# Recognizing a strand-and-loop surface on a cupin

A protein surface that mixes charged side chains, exposed hydrophobic groups and glycine-rich loops poses an awkward chemical problem. A partner must displace water from the nonpolar parts without stranding charges, and must fit against stretches that offer little but backbone. The site considered here, on a cupin domain-containing protein from Cryobacterium, was of this kind.

Target sequence: MKGFVDNIEDAAIRNSNFRQVLYTAQGMQLVVMALEPGEDIGEEVHPDRDQYFRVEKGKGDVWIDGTRTKIRKNSAMIVPAGARHNVLNTGGKVLRLATIYAPPEHKDAVVHLTKADAQASEEHFDGVLTEPKAKQRSRQTKPAGKKPAKAKTAANPTAKTAKTAKTAKKAAKPAAKRPSTRARSADTA

Starting minibinder, 85 residues: NSAALAARYASLTALDDALIEMLRANRAAREKNGPGSPNAALFDFIEQILLTEIVFVNDQADEVKRRLRDDRRSRDDRRSRRSRQ

Predicted starting complex, target first:
Amino acid sequence: MKGFVDNIEDAAIRNSNFRQVLYTAQGMQLVVMALEPGEDIGEEVHPDRDQYFRVEKGKGDVWIDGTRTKIRKNSAMIVPAGARHNVLNTGGKVLRLATIYAPPEHKDAVVHLTKADAQASEEHFDGVLTEPKAKQRSRQTKPAGKKPAKAKTAANPTAKTAKTAKTAKKAAKPAAKRPSTRARSADTA
Amino acid sequence: NSAALAARYASLTALDDALIEMLRANRAAREKNGPGSPNAALFDFIEQILLTEIVFVNDQADEVKRRLRDDRRSRDDRRSRRSRQ
Repeated sequence: MKGFVDNIEDAAIRNSNFRQVLYTAQGMQLVVMALEPGEDIGEEVHPDRDQYFRVEKGKGDVWIDGTRTKIRKNSAMIVPAGARHNVLNTGGKVLRLATIYAPPEHKDAVVHLTKADAQASEEHFDGVLTEPKAKQRSRQTKPAGKKPAKAKTAANPTAKTAKTAKTAKKAAKPAAKRPSTRARSADTA
Repeated sequence: NSAALAARYASLTALDDALIEMLRANRAAREKNGPGSPNAALFDFIEQILLTEIVFVNDQADEVKRRLRDDRRSRDDRRSRRSRQ
């Protein structure tokens, strides 16, 4: 697998979309966001995931469970699962953010051009990764000695079900679009 | 002068705080009234005004902060020159 390697400041600055997913792994999802002056992400709670933000350019305010803190370039923020939060661009320039959901929140490769598009969207993470690996590598990574337990324990019943979904999703989203595309340009939360 | 700049920065910060509180109050009132409320357009109009003022005030505060930094640098430069005697 290639993973994702880029200058995240450059990726956030190149992004003109409200939200753009750059890379979706099993345990985390990298997203970039751009907020116009006066725009906010919208008050939100993610009950099942933590979210990390970093301000790559611009300034604004963040609320986490009612506490307001001013943010600027290089500010880092962690919104724990269940915390009510929002981010507002209080500057005169575009606020550029990188963010990580852990685990993933959005479908892979999602692009929301505007906040209105994001609000109208009802998409959620569906298990499709940027680089689907488990089927082909599960035969290679069948650890000697632990392979039967793996099939038994979680019986990867999620993995077997996910393998069916992954197979369909690999066919629907071969990596060909993701690694070569401008996936590095995106919106964030 | 630095004292005047510091006082202006404090005033801009207080205004920013008030505008943010008004923005949050207006958004809460809009949510309580719902999208079909006869007041929806008024809440939207108030929001536009508040956001415009917030951006302006924050830009002004940044300008004053920059001037304060420049004044400090100028004083440090003069002190360095005197110490090189």

All structures and effects on binding were computed, not measured, and may be mistaken.

In the starting model, the binder's first helix laid Ile20 and Arg24 against the target's Trp63. Its Asp16 paired with target Arg68 and Lys70, its Asp17 with target Arg68, and its Arg27 with target Asp40. The second helix crossed the target loops bearing Gly38 and Thr90 and reached target Lys59. Each mutant of the binder was compared with the working design, the best obtained up to that point.

## The Thr90 loop and the binder's amino terminus

Histidine in place of Ile54, together with threonine in place of Asp59, came out behind in the prediction. On the second helix, Ile54 had rested against the target's Thr90, while Asp59 only grazed target Lys59 and Gly92. The mutant could not be placed reliably on the target. Loss of a nonpolar contact was a plausible cause, but the two changes were not separated, and neither was kept.

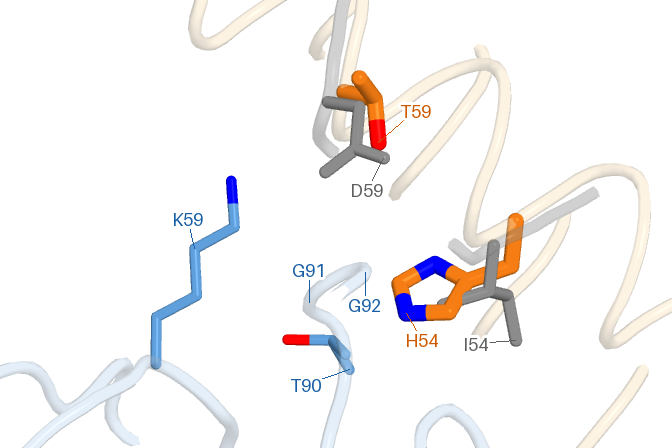
Histidine in place of Ile54 and threonine in place of Asp59, with old side chains gray, new ones orange, and target Lys59, Thr90, Gly91 and Gly92 blue. Only one of the repeated predictions is pictured each time, with dashes for its possible hydrogen bonds; the text goes by what most predictions agree on, which may be fewer bonds.

Arginine in place of Ser2 was predicted to be harmless but no improvement. Neither side chain, at the beginning of the first helix, made lasting contact with the target, and serine stayed.

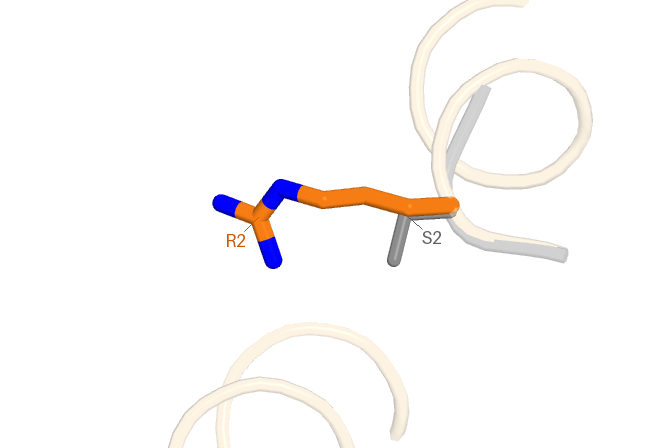
Arginine in place of Ser2, with no target residue near enough to be shown.

## The strands bearing Trp63 and Lys70

Phenylalanine in place of Arg24 came out far ahead in the prediction. The arginine had leaned on the target's Trp63, whereas the ring met target Trp63, Leu88 and Asp40. The binder also resettled, bringing its Leu23 against target Leu88 and its Val55 against target Gly92. A phenyl ring probably suited this patch because it could cover the tryptophan and leucine without the cost of stripping water from a charge. This mutant became the working design.

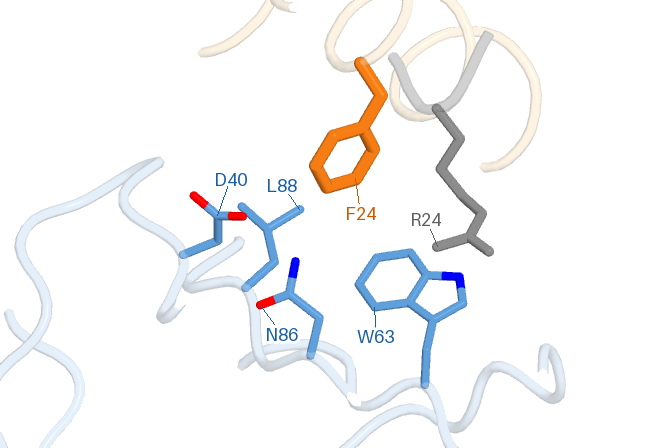
Phenylalanine in place of Arg24, beside target Asp40, Trp63, Asn86 and Leu88.

Methionine in place of Ala61, combined with aspartate in place of Arg72, was expected to help. Alanine had made no stable contact from the second helix, but the longer methionine reached the target's Lys70 as the binder shifted. A lysine offers a hydrocarbon stem as well as a charge, and methionine can lie along it. Position 72 engaged the target in neither form, so methionine was the likelier contributor, though it was not tested alone. Both changes were carried forward.

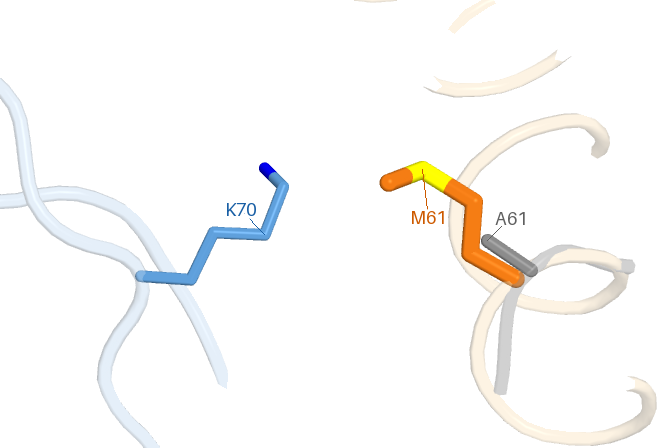
Methionine in place of Ala61, beside target Lys70.

## The margins of the interface

Arginine in place of Ser2, tried on this new background, came out level in the prediction. Position 2 still lacked a partner. The binder moved and its Asp62 no longer nestled against target Lys59, at no evident cost. The change was dropped.

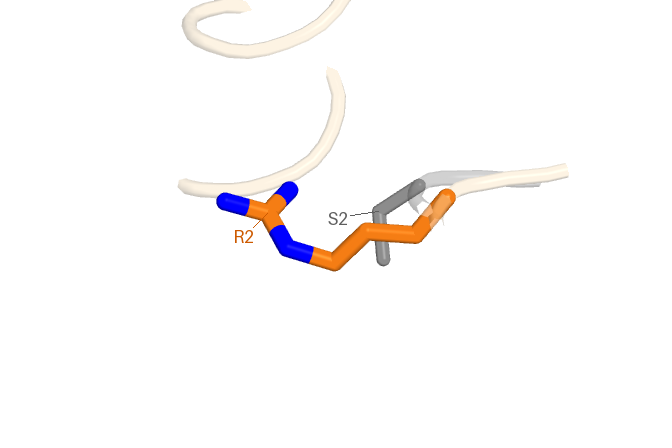
Arginine in place of Ser2, with no target residue within drawing distance.

Lysine in place of Arg30 was expected neither to help nor to hurt. The exchange preserved a positive charge at a first-helix position with no persistent target contact. Although the binder's placement altered, nothing favored keeping it.

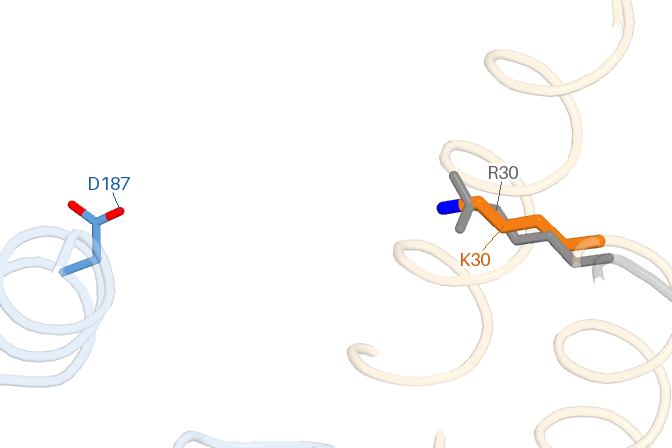
Lysine in place of Arg30, shown with target Asp187.

With leucine in place of Phe45, the prediction was again about even. Neither hydrophobic residue engaged the target from this part of the second helix, despite some movement of the binder, and phenylalanine remained.

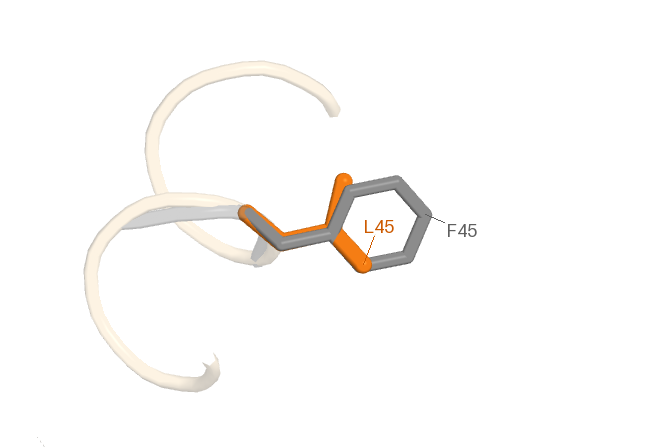
Leucine in place of Phe45, with no target residue close enough to appear.

## The second helix and the glycine-rich loops

A mutant with histidine in place of Glu47 and asparagine in place of Ile54 was predicted to be very harmful. Glu47 had held no regular partner, whereas Ile54 had lain against the target's Thr90. No dependable model of the complex emerged, and the mutant was discarded. Both polar replacements of Ile54 had now accompanied a setback, which suggested a need for nonpolar packing there, although each had come with another change.

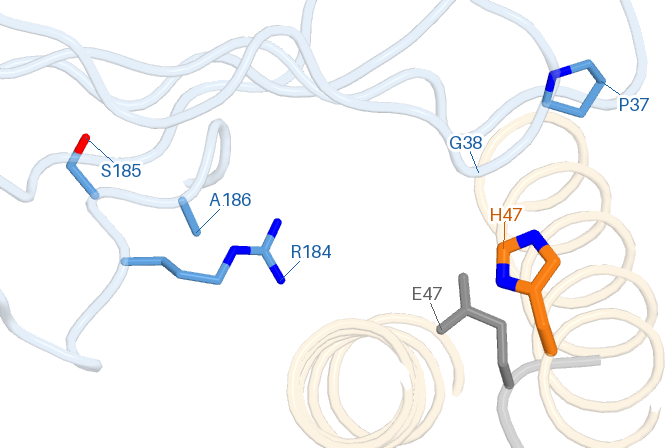
Histidine in place of Glu47, with target Pro37, Gly38, Arg184, Ser185 and Ala186.

Arginine in place of Gln48 and alanine in place of Phe56 were together predicted to be neutral. The binder shifted, but neither position had a stable target contact before or after. That probably explained why an added charge and a lost ring mattered so little. The pair was not adopted.

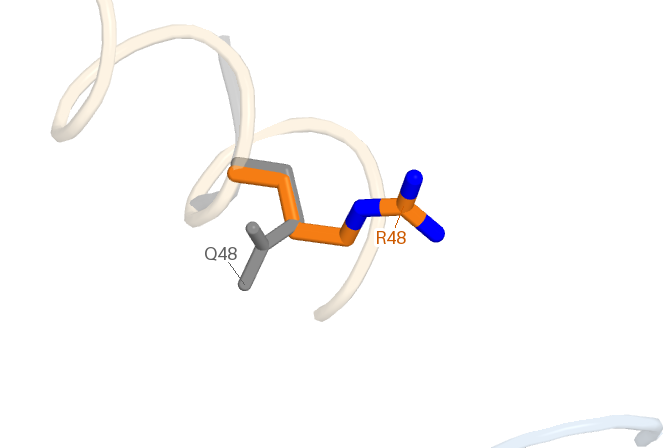
Arginine in place of Gln48, with no target residue near enough to be drawn.

Serine in place of Val55, with glutamine in place of Asn58, came out far behind in the prediction. Valine had covered the target's Gly91 and Gly92, while serine merely brushed target Thr90. Asn58 had made a backbone hydrogen bond with target Lys59 and another hydrogen bond with target Lys70; the longer glutamine instead bonded to Thr90 and lay against it. As the binder moved, its Ile20 lost its packing against target Leu88, as did its Asp62 against target Lys59. Either the uncovered loop or the redirected hydrogen bonds could have been responsible, and both changes were rejected.

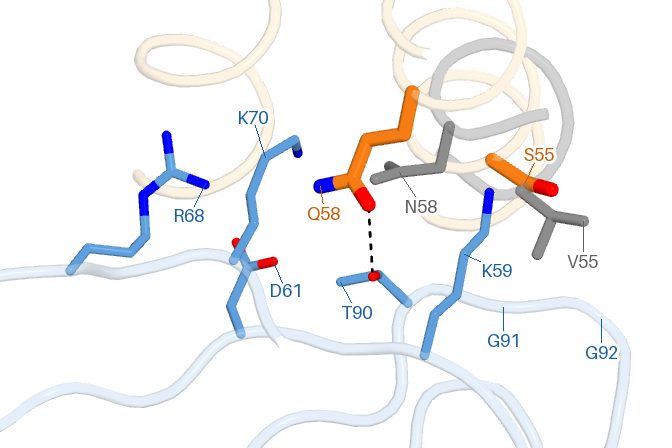
Serine in place of Val55 and glutamine in place of Asn58, near target Lys59, Lys70, Thr90, Gly91 and Gly92.

## The first helix and its partners

Lysine in place of Arg27 was predicted to be harmless. It kept the hydrogen bond to the backbone of target Gly38 but gave up the salt bridge with target Asp40. In the adjusted complex, binder Phe24 reached that aspartate and binder Leu51 reached target Pro37, while binder Asp62 lost its packing against target Lys59. The Asp40 salt bridge thus seemed dispensable, at least with these adjustments. Arginine was retained.

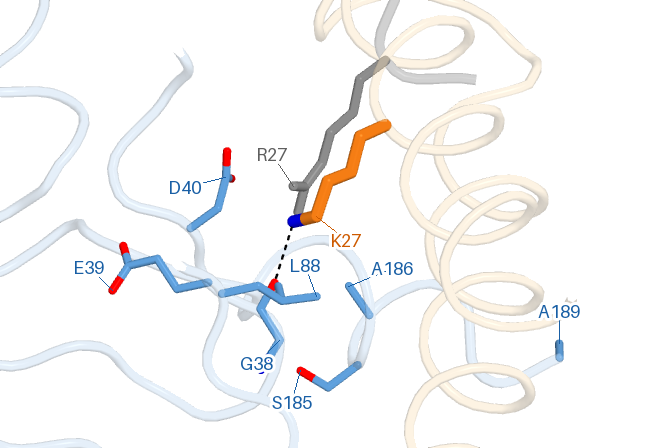
Lysine in place of Arg27, near target Gly38, Glu39, Asp40 and Leu88.

Asparagine in place of Asp16, along with lysine in place of Phe24, was expected to hurt severely. Asp16 had formed salt bridges with target Arg68 and Lys70, though close to the like charge of target Asp61, and Phe24 had covered target Trp63 and Leu88. The mutant found no convincing placement and was set aside. Returning a charge to the hydrophobic patch was a likely cause, given phenylalanine's earlier advantage over arginine, but the asparagine may have contributed.

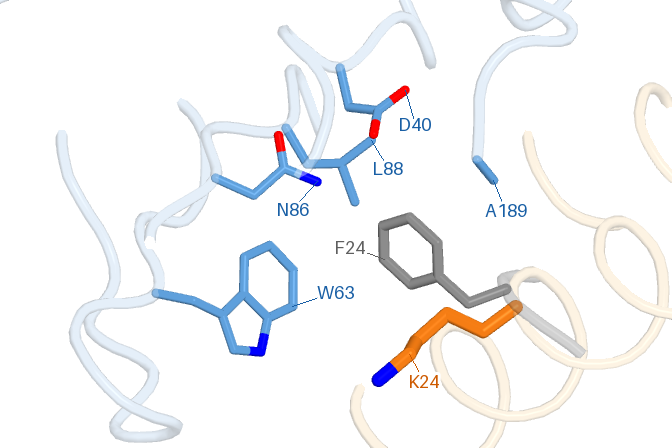
Lysine in place of Phe24, near target Asp40, Trp63, Asn86 and Leu88.

Leucine in place of Arg27 left the design far behind in the prediction. Both the salt bridge to target Asp40 and the hydrogen bond to target Gly38 disappeared, the binder moved, and leucine found no substitute partner. Since lysine had been tolerated, the position appeared to need a long, positively charged donor able to reach the loop backbone. The working design kept its arginine.

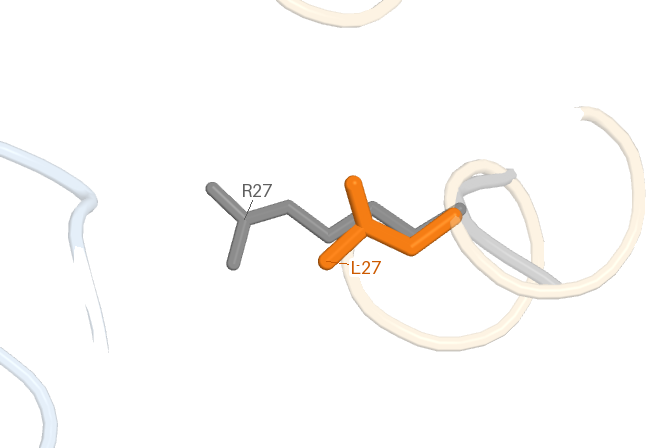
Leucine in place of Arg27, with no target residue close enough to be included.

## From the Gly38 loop to Asp61

Tyrosine in place of Val55 made little difference to the prediction. In a shifted complex, it preserved valine's contacts with target Gly91 and Gly92, added packing against target Pro37 and Thr90, and hydrogen-bonded to the backbone of target Pro37 and Gly38. These richer contacts did not explain the even result; perhaps the cost of desolvating and accommodating the phenol offset them. It was not taken forward.

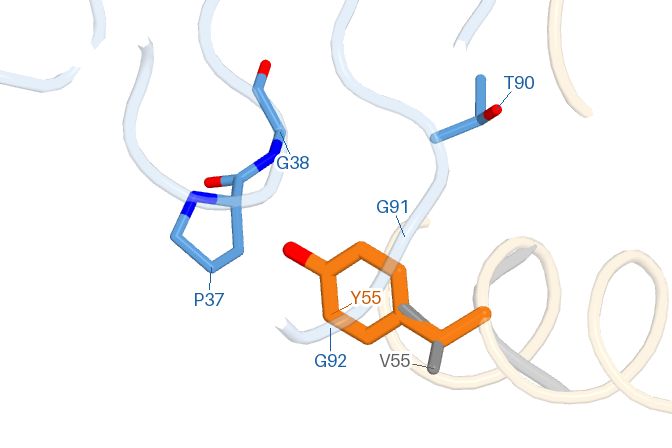
Tyrosine in place of Val55, among target Pro37, Gly38, Thr90, Gly91 and Gly92.

Valine in place of Leu51 and isoleucine in place of Val55 were jointly predicted to be helpful. Position 51 still touched target Gly38, and position 55 still covered target Gly91 and Gly92, but the binder resettled and its Phe24 gained contact with target Asp40. Shortening one side chain while enlarging the next may have seated the helix better on the loops. Neither change could be credited alone, and both entered the working design.

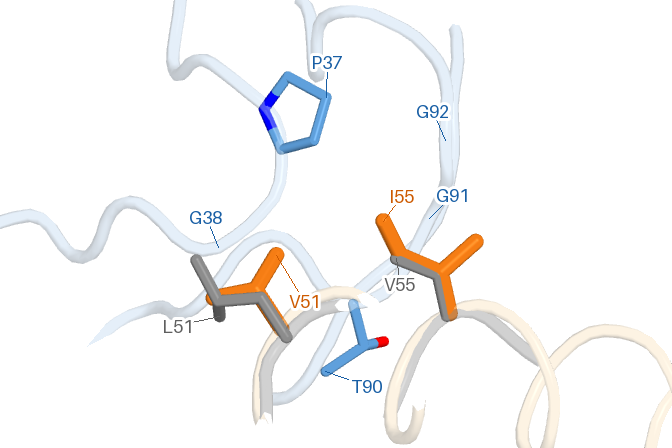
Valine in place of Leu51 and isoleucine in place of Val55, with target Pro37, Gly38, Thr90, Gly91 and Gly92.

Tyrosine in place of Asp16 came out about even in the prediction. The salt bridges to target Arg68 and Lys70 were lost, but so was the like-charge approach to target Asp61. Tyrosine hydrogen-bonded to target Asp61 and Thr90 and lay against both, as well as Lys70. Binder Ile20 gained contact with target Arg68, and binder Asn58 traded its backbone hydrogen bond with target Lys59 for packing there and a bond to the Thr90 backbone. Gains and losses apparently balanced, and aspartate stayed.

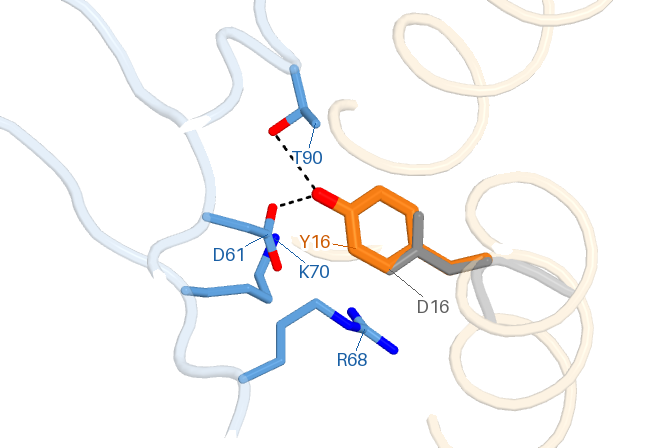
Tyrosine in place of Asp16, beside target Asp61, Arg68, Lys70 and Thr90.

## The interface as a whole

The best design carried Phe24, Val51, Ile55, Met61 and Asp72. It came out far ahead of the starting binder in the prediction, with a confidently modelled interface.

Final sequence: NSAALAARYASLTALDDALIEMLFANRAAREKNGPGSPNAALFDFIEQILVTEIIFVNDQMDEVKRRLRDDDRSRDDRRSRRSRQ

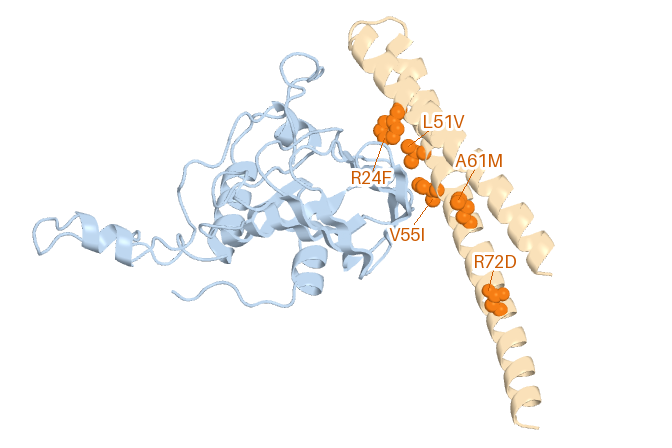
The whole final complex, with the target pale blue, the binder pale orange and the side chains that differ from the start as orange spheres.

On the binder's first helix, the predictions most clearly favored phenylalanine at position 24, covering the target's Trp63 and Leu88 alongside binder Ile20 and Leu23. They also favored arginine or lysine at position 27, within reach of the target's Gly38 backbone. Position 16 accepted either aspartate or tyrosine.

On the second helix, where the evidence came mostly from paired changes, they favored branched nonpolar residues at 51, 54 and 55 against the target's loops, with tyrosine also tolerated at 55. Asparagine at 58 and methionine at 61 addressed target Lys70. Salt bridges from binder Asp17 to target Arg68, and from binder Asp59 and Asp62 to target Lys59, completed the modelled interface.

The predictions argued against a positive charge at 24 and leucine at 27 and, less directly, against polar residues at 54 and serine at 55 combined with glutamine at 58. Changes confined to positions without target contacts offered no predicted gain.